Side-chain changes in a minibinder against glucosamine 6-phosphate N-acetyltransferase

The target is glucosamine 6-phosphate N-acetyltransferase.

Target sequence: MSTTMASSSSVTYYPPSKEIPLFHPSLIPRSVTRELPAGYTMRPIRAADYDRGVLDVLRVLTTVGDIQREEFEAQFNYWFKHNDTYFTLVIVNEFDRVVGVGSAVVERKLIHKCGNVTHIEDIAVARSEQGKKLGLHIIHALTDIGKSQGAYKVILDCSEDNVRFYEKCGFVRVGVEMSLKFGEIPKPSL

Starting binder sequence: MKSDRASLEENLEELYELYFELKAFNSPEAERLQEAFEDFVFEGSIDDPEKAKALIEAMQRFLARQ

This is the structural model for those sequences.
Amino acid sequence: MSTTMASSSSVTYYPPSKEIPLFHPSLIPRSVTRELPAGYTMRPIRAADYDRGVLDVLRVLTTVGDIQREEFEAQFNYWFKHNDTYFTLVIVNEFDRVVGVGSAVVERKLIHKCGNVTHIEDIAVARSEQGKKLGLHIIHALTDIGKSQGAYKVILDCSEDNVRFYEKCGFVRVGVEMSLKFGEIPKPSL
Amino acid sequence: MKSDRASLEENLEELYELYFELKAFNSPEAERLQEAFEDFVFEGSIDDPEKAKALIEAMQRFLARQ
Repeated sequence: MSTTMASSSSVTYYPPSKEIPLFHPSLIPRSVTRELPAGYTMRPIRAADYDRGVLDVLRVLTTVGDIQREEFEAQFNYWFKHNDTYFTLVIVNEFDRVVGVGSAVVERKLIHKCGNVTHIEDIAVARSEQGKKLGLHIIHALTDIGKSQGAYKVILDCSEDNVRFYEKCGFVRVGVEMSLKFGEIPKPSL
Repeated sequence: MKSDRASLEENLEELYELYFELKAFNSPEAERLQEAFEDFVFEGSIDDPEKAKALIEAMQRFLARQ
């Protein structure tokens, strides 16, 4: 058989090493995954997700720039070597395309008797998939992951437009974000 | 009759589960085995079935002593 004229399949097979999940999937609560739309899966990010559209989903949130495969894989490898700190997960649809992404970062601190704080970062949902509660599911999963990793609280920053959404998730407003930028990120071409 | 890819996938799945079992232990040997898996996978050596089986055996031996 020559091969692989698997033209009827949209599935691209990657080296198994590129399918290694960032963290153990058992950390993702089943109470969240049971509520996903039929055919959708929540799982840790994999290096192969570079080809499944994860960067395009992040572009909904902010500027991503032009990230080459090797740069993405270097970032994944750094996260993997520190996967007691970095917990990036994705939601994929029935066609194995990334439609949601979010990160938790577990900060080890001295205050509160060396307590951990989990930061939720970079939540994005593909525009065509908004309105399906995918963002809510991501927040619930990352909150549970942060708690399982010893955090005594979970924090995030959001725009004024999103405050009510996060209040419905159980967050309370506790302060303001201050920013000091050291340079300009190049704007993406239209 | 498995393809080379299917055999590699089975070895990686076993290594991956052992890797996370090792993380429960706070010892230099467990750390070395974790790093060996990380280097093995990300530097592209993992495609060698003999090296994969050797690492599986080393991890299993460590866990059996716990």

Every structure and every shift in binding described here is a computed prediction, not a measurement.

Mutant 1. The change is E17D, in binder helix 1, where the glutamate lies against target H24 and hydrogen-bonds to it. After E17D, the predicted affinity for the target is lower. The mutant cannot be placed on the target with confidence, so its contacts are unknown. Aspartate keeps the charge but is a methylene shorter, which suggests that reach toward target H24 matters. The starting design remains the parent.

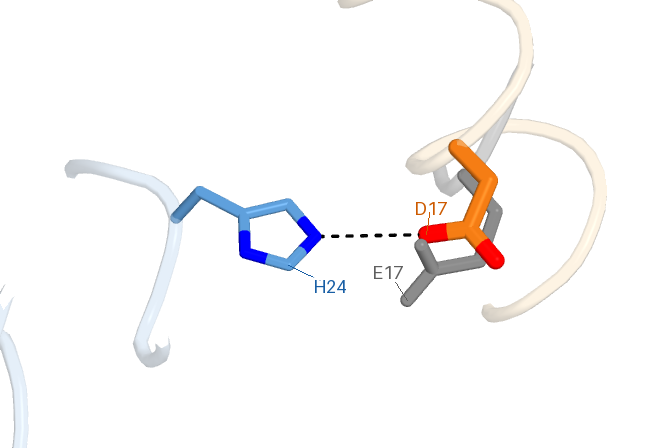
E17D beside target H24, with the old side chain in gray, the new one in orange and the target residue in blue. Only one of the repeated predictions is pictured each time, with dashes for its possible hydrogen bonds; the text follows the consensus of the predictions, so the two can differ.

Mutant 2. E9D shortens another helix 1 glutamate, which rests on target P16. The E9D variant's engagement with the target is predicted to remain about steady. Binder D9 makes no lasting contact with the target, so the glutamate's touch on the proline probably contributes little. The parent is unchanged.

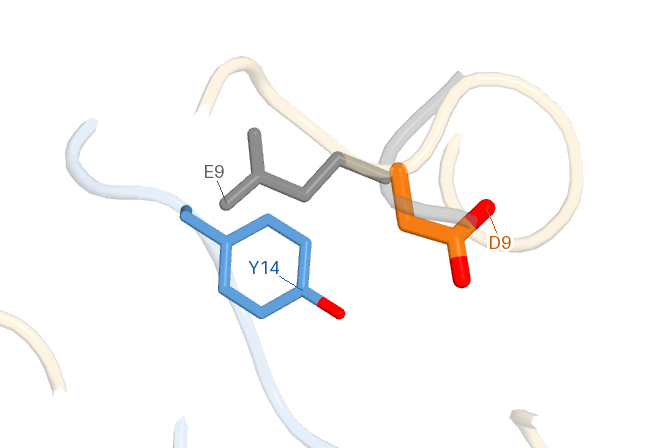
E9D with target Y14, the old binder superimposed on the new pose.

Mutant 3. F20W enlarges a helix 1 aromatic ring that sits against target F23 and H24. Computed against the parent, the outcome is positive for binding. Binder W20 keeps those partners and also reaches target N83. Elsewhere, binder Y16 gains target F80 while leaving target P25, and binder loop residue I46 meets target S17. The broader indole likely covers more of the target's loop surface, though the shifts around it may also help. This mutant becomes the parent.

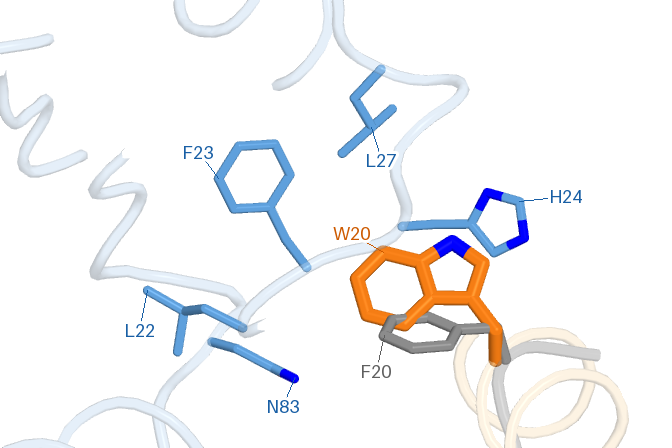
F20W among target L22, F23, H24, L27 and N83.

Mutant 4. E38Q removes the charge from a helix 2 residue that leans on target F80 and K81. When it comes to E38Q, modelled binding stays about where it was. Binder Q38 touches the same residues. Despite the nearby target lysine, this contact seems to depend little on a negative charge, and an amide of similar size serves equally well. The parent keeps E38.

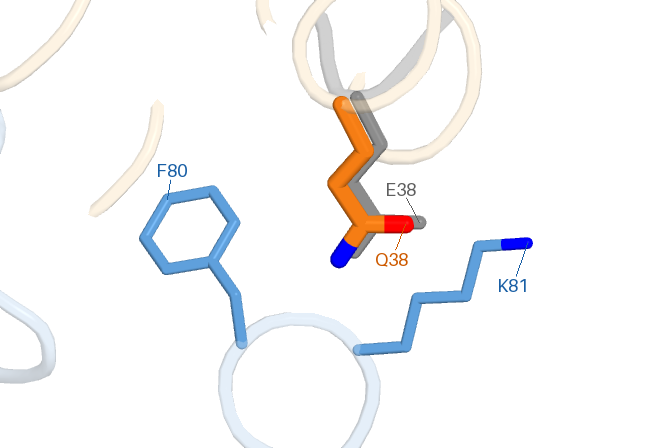
E38Q next to target F80 and K81.

Mutant 5. Y19I puts a branched aliphatic side chain in place of a helix 1 tyrosine that contacts target F80 and hydrogen-bonds to target N83. Relative to the parent, Y19I is predicted to make a much poorer binder. No reliable bound arrangement emerges, so the reason has to be inferred from what is removed. Isoleucine is hydrophobic, but it has neither a flat ring to lay against the target phenylalanine nor a hydroxyl for the asparagine. The change is dropped.

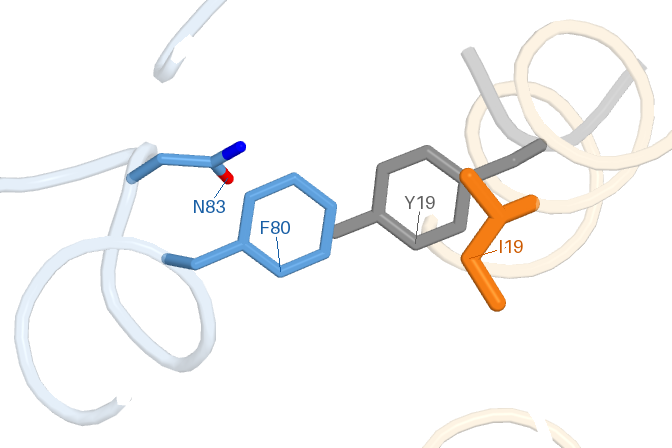
Y19I with target F80 and N83.

Mutant 6. V41L lengthens a helix 2 side chain that, in this parent, touches target I20. After V41L, the computed affinity is higher. Binder L41 spans target S17, I20 and F80, while neighbouring binder F42 gains target K81 and loses target F76. Leucine probably fills a largely nonpolar space that valine is too short to occupy, and it is also generally better suited to a helix. The new parent carries F20W and V41L.

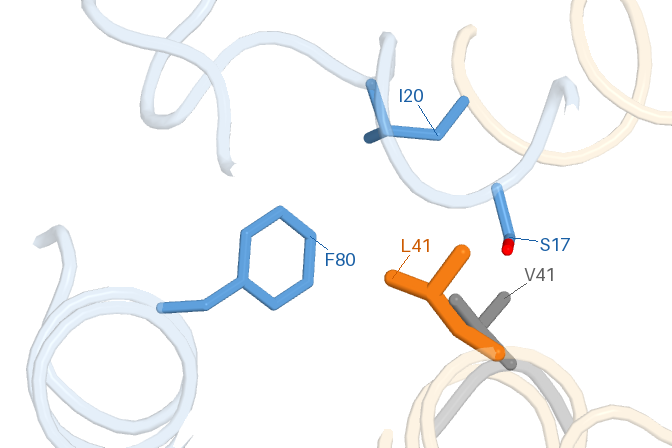
V41L among target S17, I20 and F80.

Mutant 7. Y19R replaces the helix 1 tyrosine, here resting on target F80, with a long, positively charged side chain. The Y19R variant's predicted engagement with the target fades sharply. Binder R19 still lies on target F80 and hydrogen-bonds to its backbone and to target N83, but binder Y16 loses its hydrogen bond to the backbone of target P21. Together with Y19I, this suggests that neither polar bonds nor aliphatic bulk can replace the aromatic ring. The parent keeps Y19.

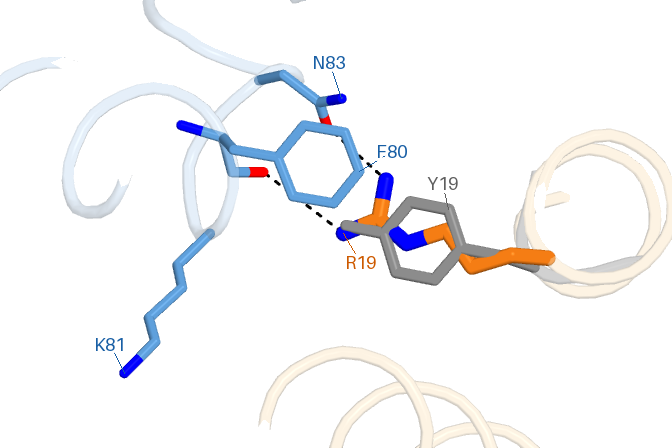
Y19R alongside target F80, K81 and N83.

Mutant 8. E17H swaps in an imidazole for the helix 1 carboxylate that touches and hydrogen-bonds to target H24. Compared with the parent, the computed outcome is negative for binding. Binder H17 finds no stable partner on the target, and binder Y16 no longer nestles against target H24 and F80. A mostly neutral, less flexible histidine is probably a poorer match for the target histidine than glutamate is. The change is not kept.

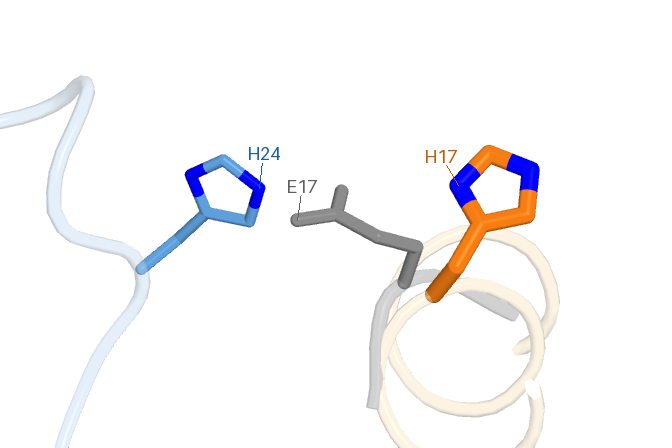
E17H near target H24.

Mutant 9. L12F introduces a ring in helix 1, where the parent's leucine meets target P16 and S17. With L12F, predicted binding gets much worse. Binder F12 touches target P16, S17 and I20, while binder E38 loses contact with target K81. The contacts alone do not explain so large a drop. One possibility is that the rigid ring is too bulky and disturbs how the helices sit. The parent keeps L12.

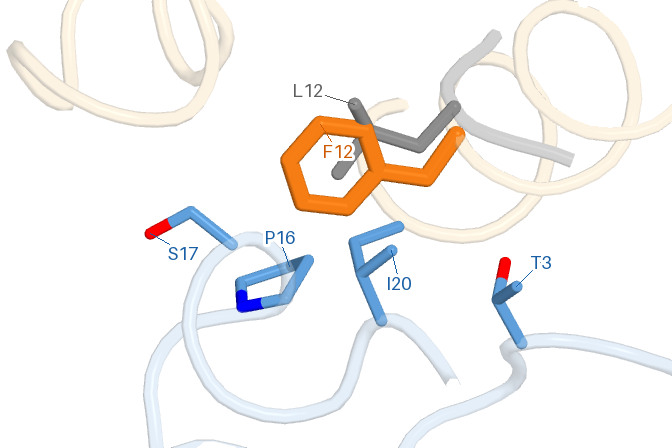
L12F with target T3, P16, S17 and I20.

Mutant 10. E17N places a short, neutral amide at the helix 1 position where glutamate hydrogen-bonds to target H24. Relative to the parent, E17N is expected to make a poorer binder. Binder N17 only grazes target H24, and the hydrogen bond is gone. Since aspartate, histidine and asparagine all fall short, the position seems to favor glutamate's long, flexible reach, although the role of its charge is not isolated. The parent stays as it is.

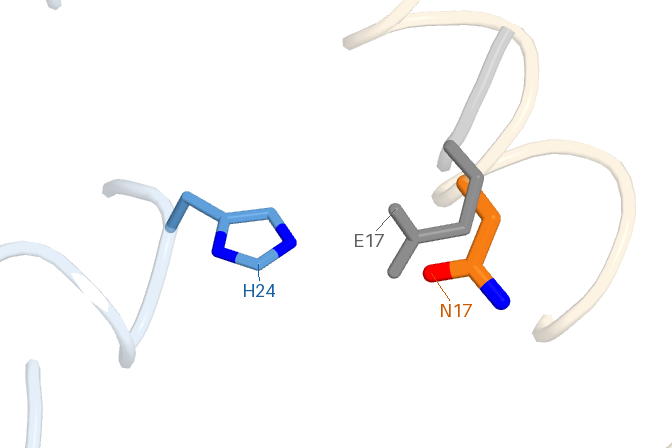
E17N beside target H24.

Mutant 11. L8I exchanges a helix 1 leucine lying on target P16 for its isomer. After L8I, the modelled affinity for the target is higher. Binder I8 lies on the same proline and no other contact shifts, so the contacts do not account for the gain. Branching nearer the backbone may simply fit the proline ring more closely. L8I joins F20W and V41L in the parent.

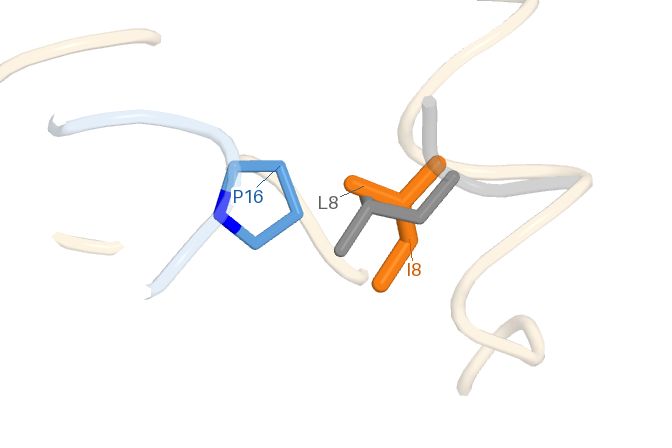
L8I next to target P16.

Mutant 12. S7E adds a negative charge in helix 1, at a serine with no regular contact with the target. The S7E variant's computed engagement remains roughly steady. Binder E7 does not engage the target either, which is probably why the extra size and charge are tolerated. The change is not carried forward.

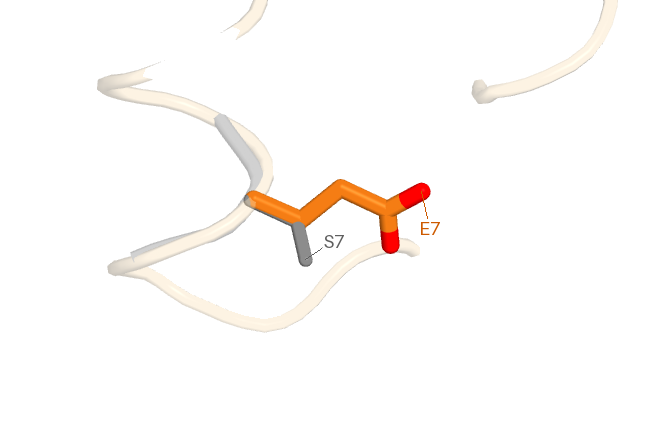
S7E, with no target residue close enough to be drawn.

Mutant 13. L41Q puts a polar amide in place of the helix 2 leucine that spans target S17, I20 and F80. Computed against the parent, the outcome is strongly negative for binding. Binder Q41 hydrogen-bonds to the backbone of target S17 and still touches target I20, but it loses target F80. Binder F42 also comes away from target F80 and K81. The new hydrogen bond apparently cannot repay the lost nonpolar packing and the cost of burying an amide. The parent keeps L41.

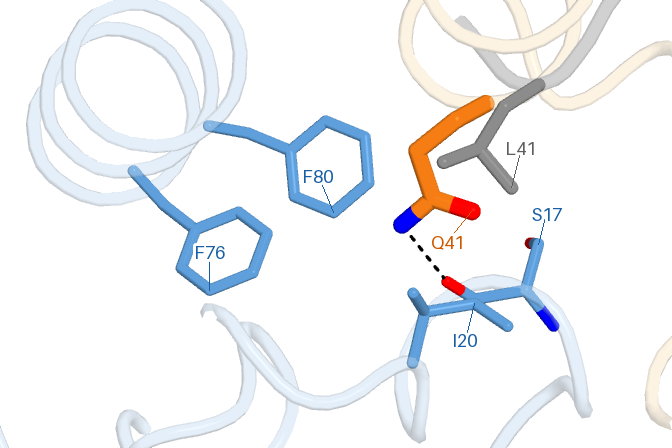
L41Q among target S17, I20, F76 and F80.

Mutant 14. F40Y adds a hydroxyl to a helix 2 phenylalanine that has no consistent partner on the target. As for predicted binding, F40Y leaves it about where it was. Binder Y40 forms no lasting contact. Although it directly precedes binder L41, the turn of the helix likely points it away from the binding face. The parent is unchanged.

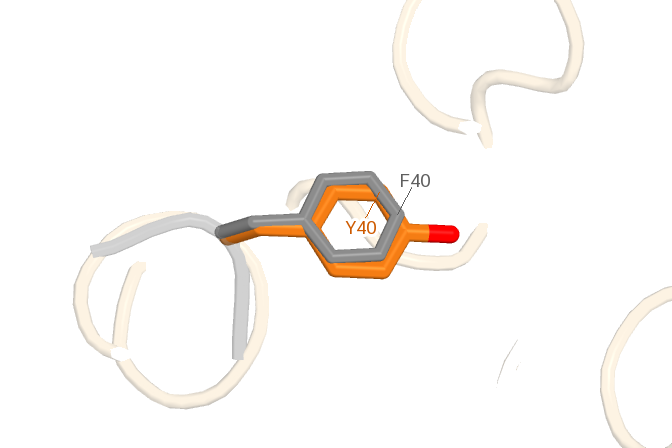
F40Y, with no target residue near enough to show.

Mutant 15. E50A removes a charge from helix 3, where the glutamate makes no sustained contact with the target. Relative to the parent, E50A is predicted to make a roughly equivalent binder. Binder A50 also stays out of the interface, so this charge appears to matter little for recognition. The parent keeps E50.

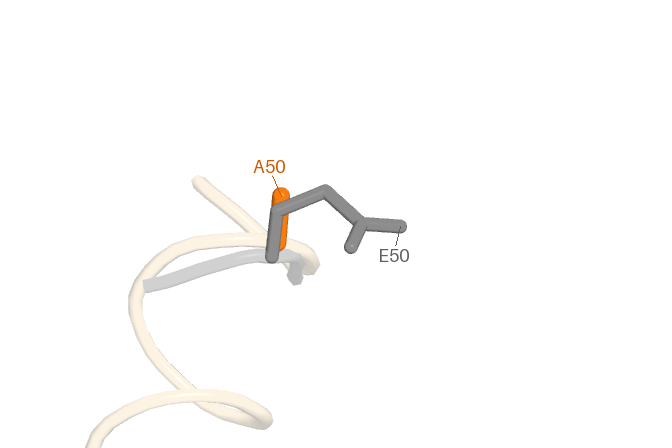
E50A, with no target residue within drawing range.

Mutant 16. L15A trims a helix 1 leucine that has no stable hold on the target. After L15A, the expected affinity is about the same. Binder A15 picks up no steady contact, consistent with a position that adds little to the interface. Whether the leucine helps the binder's own stability is a separate question. The change is not adopted.

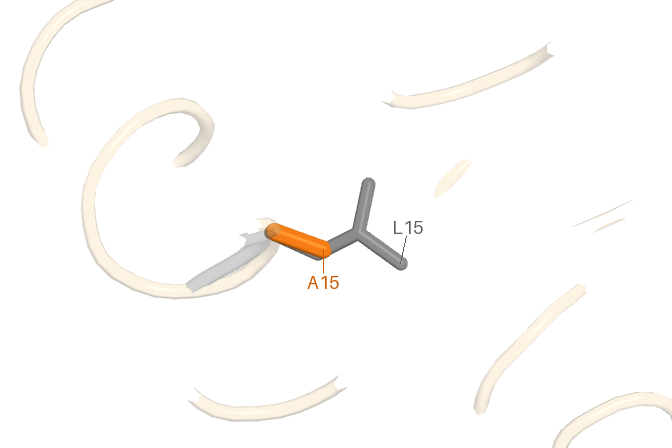
L15A, with no target residue close enough to appear.

Mutant 17. L12F is now made on the parent carrying L8I, in which the helix 1 leucine at position 12 touches target P16 and I20. This variant's predicted engagement with the target fades greatly. Binder F12 again meets target P16, S17 and I20, and this time binder R5 slips off target P16. In both backgrounds the ring gains a local contact while another is lost elsewhere, which supports the inference that it crowds the site. The parent stands.

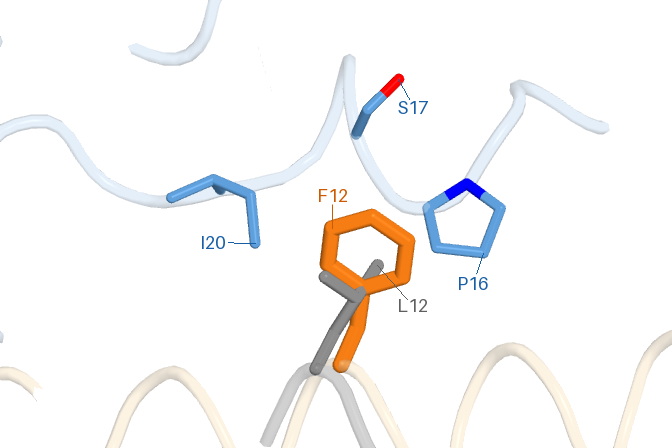
L12F in the L8I background, with target P16, S17 and I20.

The best design overall is mutant 11, which carries L8I, F20W and V41L. It is predicted to bind far better than the starting design, and its interface is modelled with confidence.

Final binder sequence: MKSDRASIEENLEELYELYWELKAFNSPEAERLQEAFEDFLFEGSIDDPEKAKALIEAMQRFLARQ

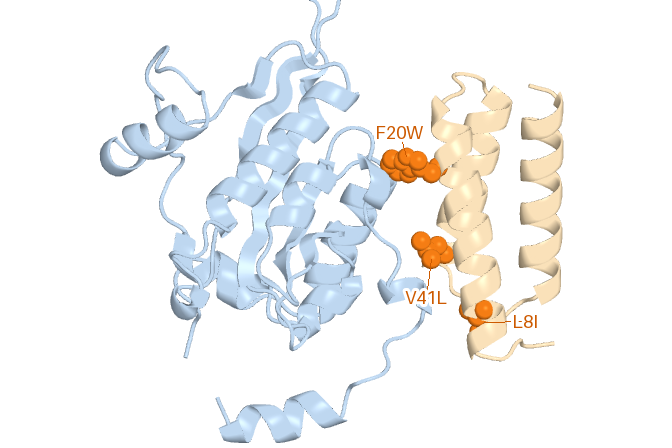
The whole final complex, with the target in pale blue, the binder in pale orange and the side chains that differ from the start as orange spheres.

The predictions favor a binder whose first two helices cover the target's Y13 to H24 stretch and its N77 to N83 patch with well-fitted nonpolar and aromatic side chains. On the binder, that means isoleucine at 8 against target P16, leucine at 12 against target P16 and I20, and leucine at 41 bridging target S17, I20 and F80. Tyrosine is favored at 19, for target F80 and N83, and tryptophan at 20, for target F23, H24 and N83. At binder position 17, glutamate is the best partner for target H24 among those tried.

Other binder residues share the modelled interface but are never varied, so their preferences are untested. Binder Y16 lies among target I20, P21, H24 and F80 and hydrogen-bonds to the target backbone at P21, F23 and H24. Binder R5 bonds to the backbone of target Y14, and binder K23 to target N83. Binder F37 and F42 add rings around target F80, and binder I46 covers target P16 and S17.

The predictions are largely indifferent to the changes tried at binder positions 7, 9, 15, 38, 40 and 50. They argue against shorter side chains or histidine at 17, and strongly against phenylalanine at 12, isoleucine or arginine at 19, and glutamine at 41. Around target F80 in particular, they favor keeping aromatic and hydrophobic packing over trading it for new hydrogen bonds.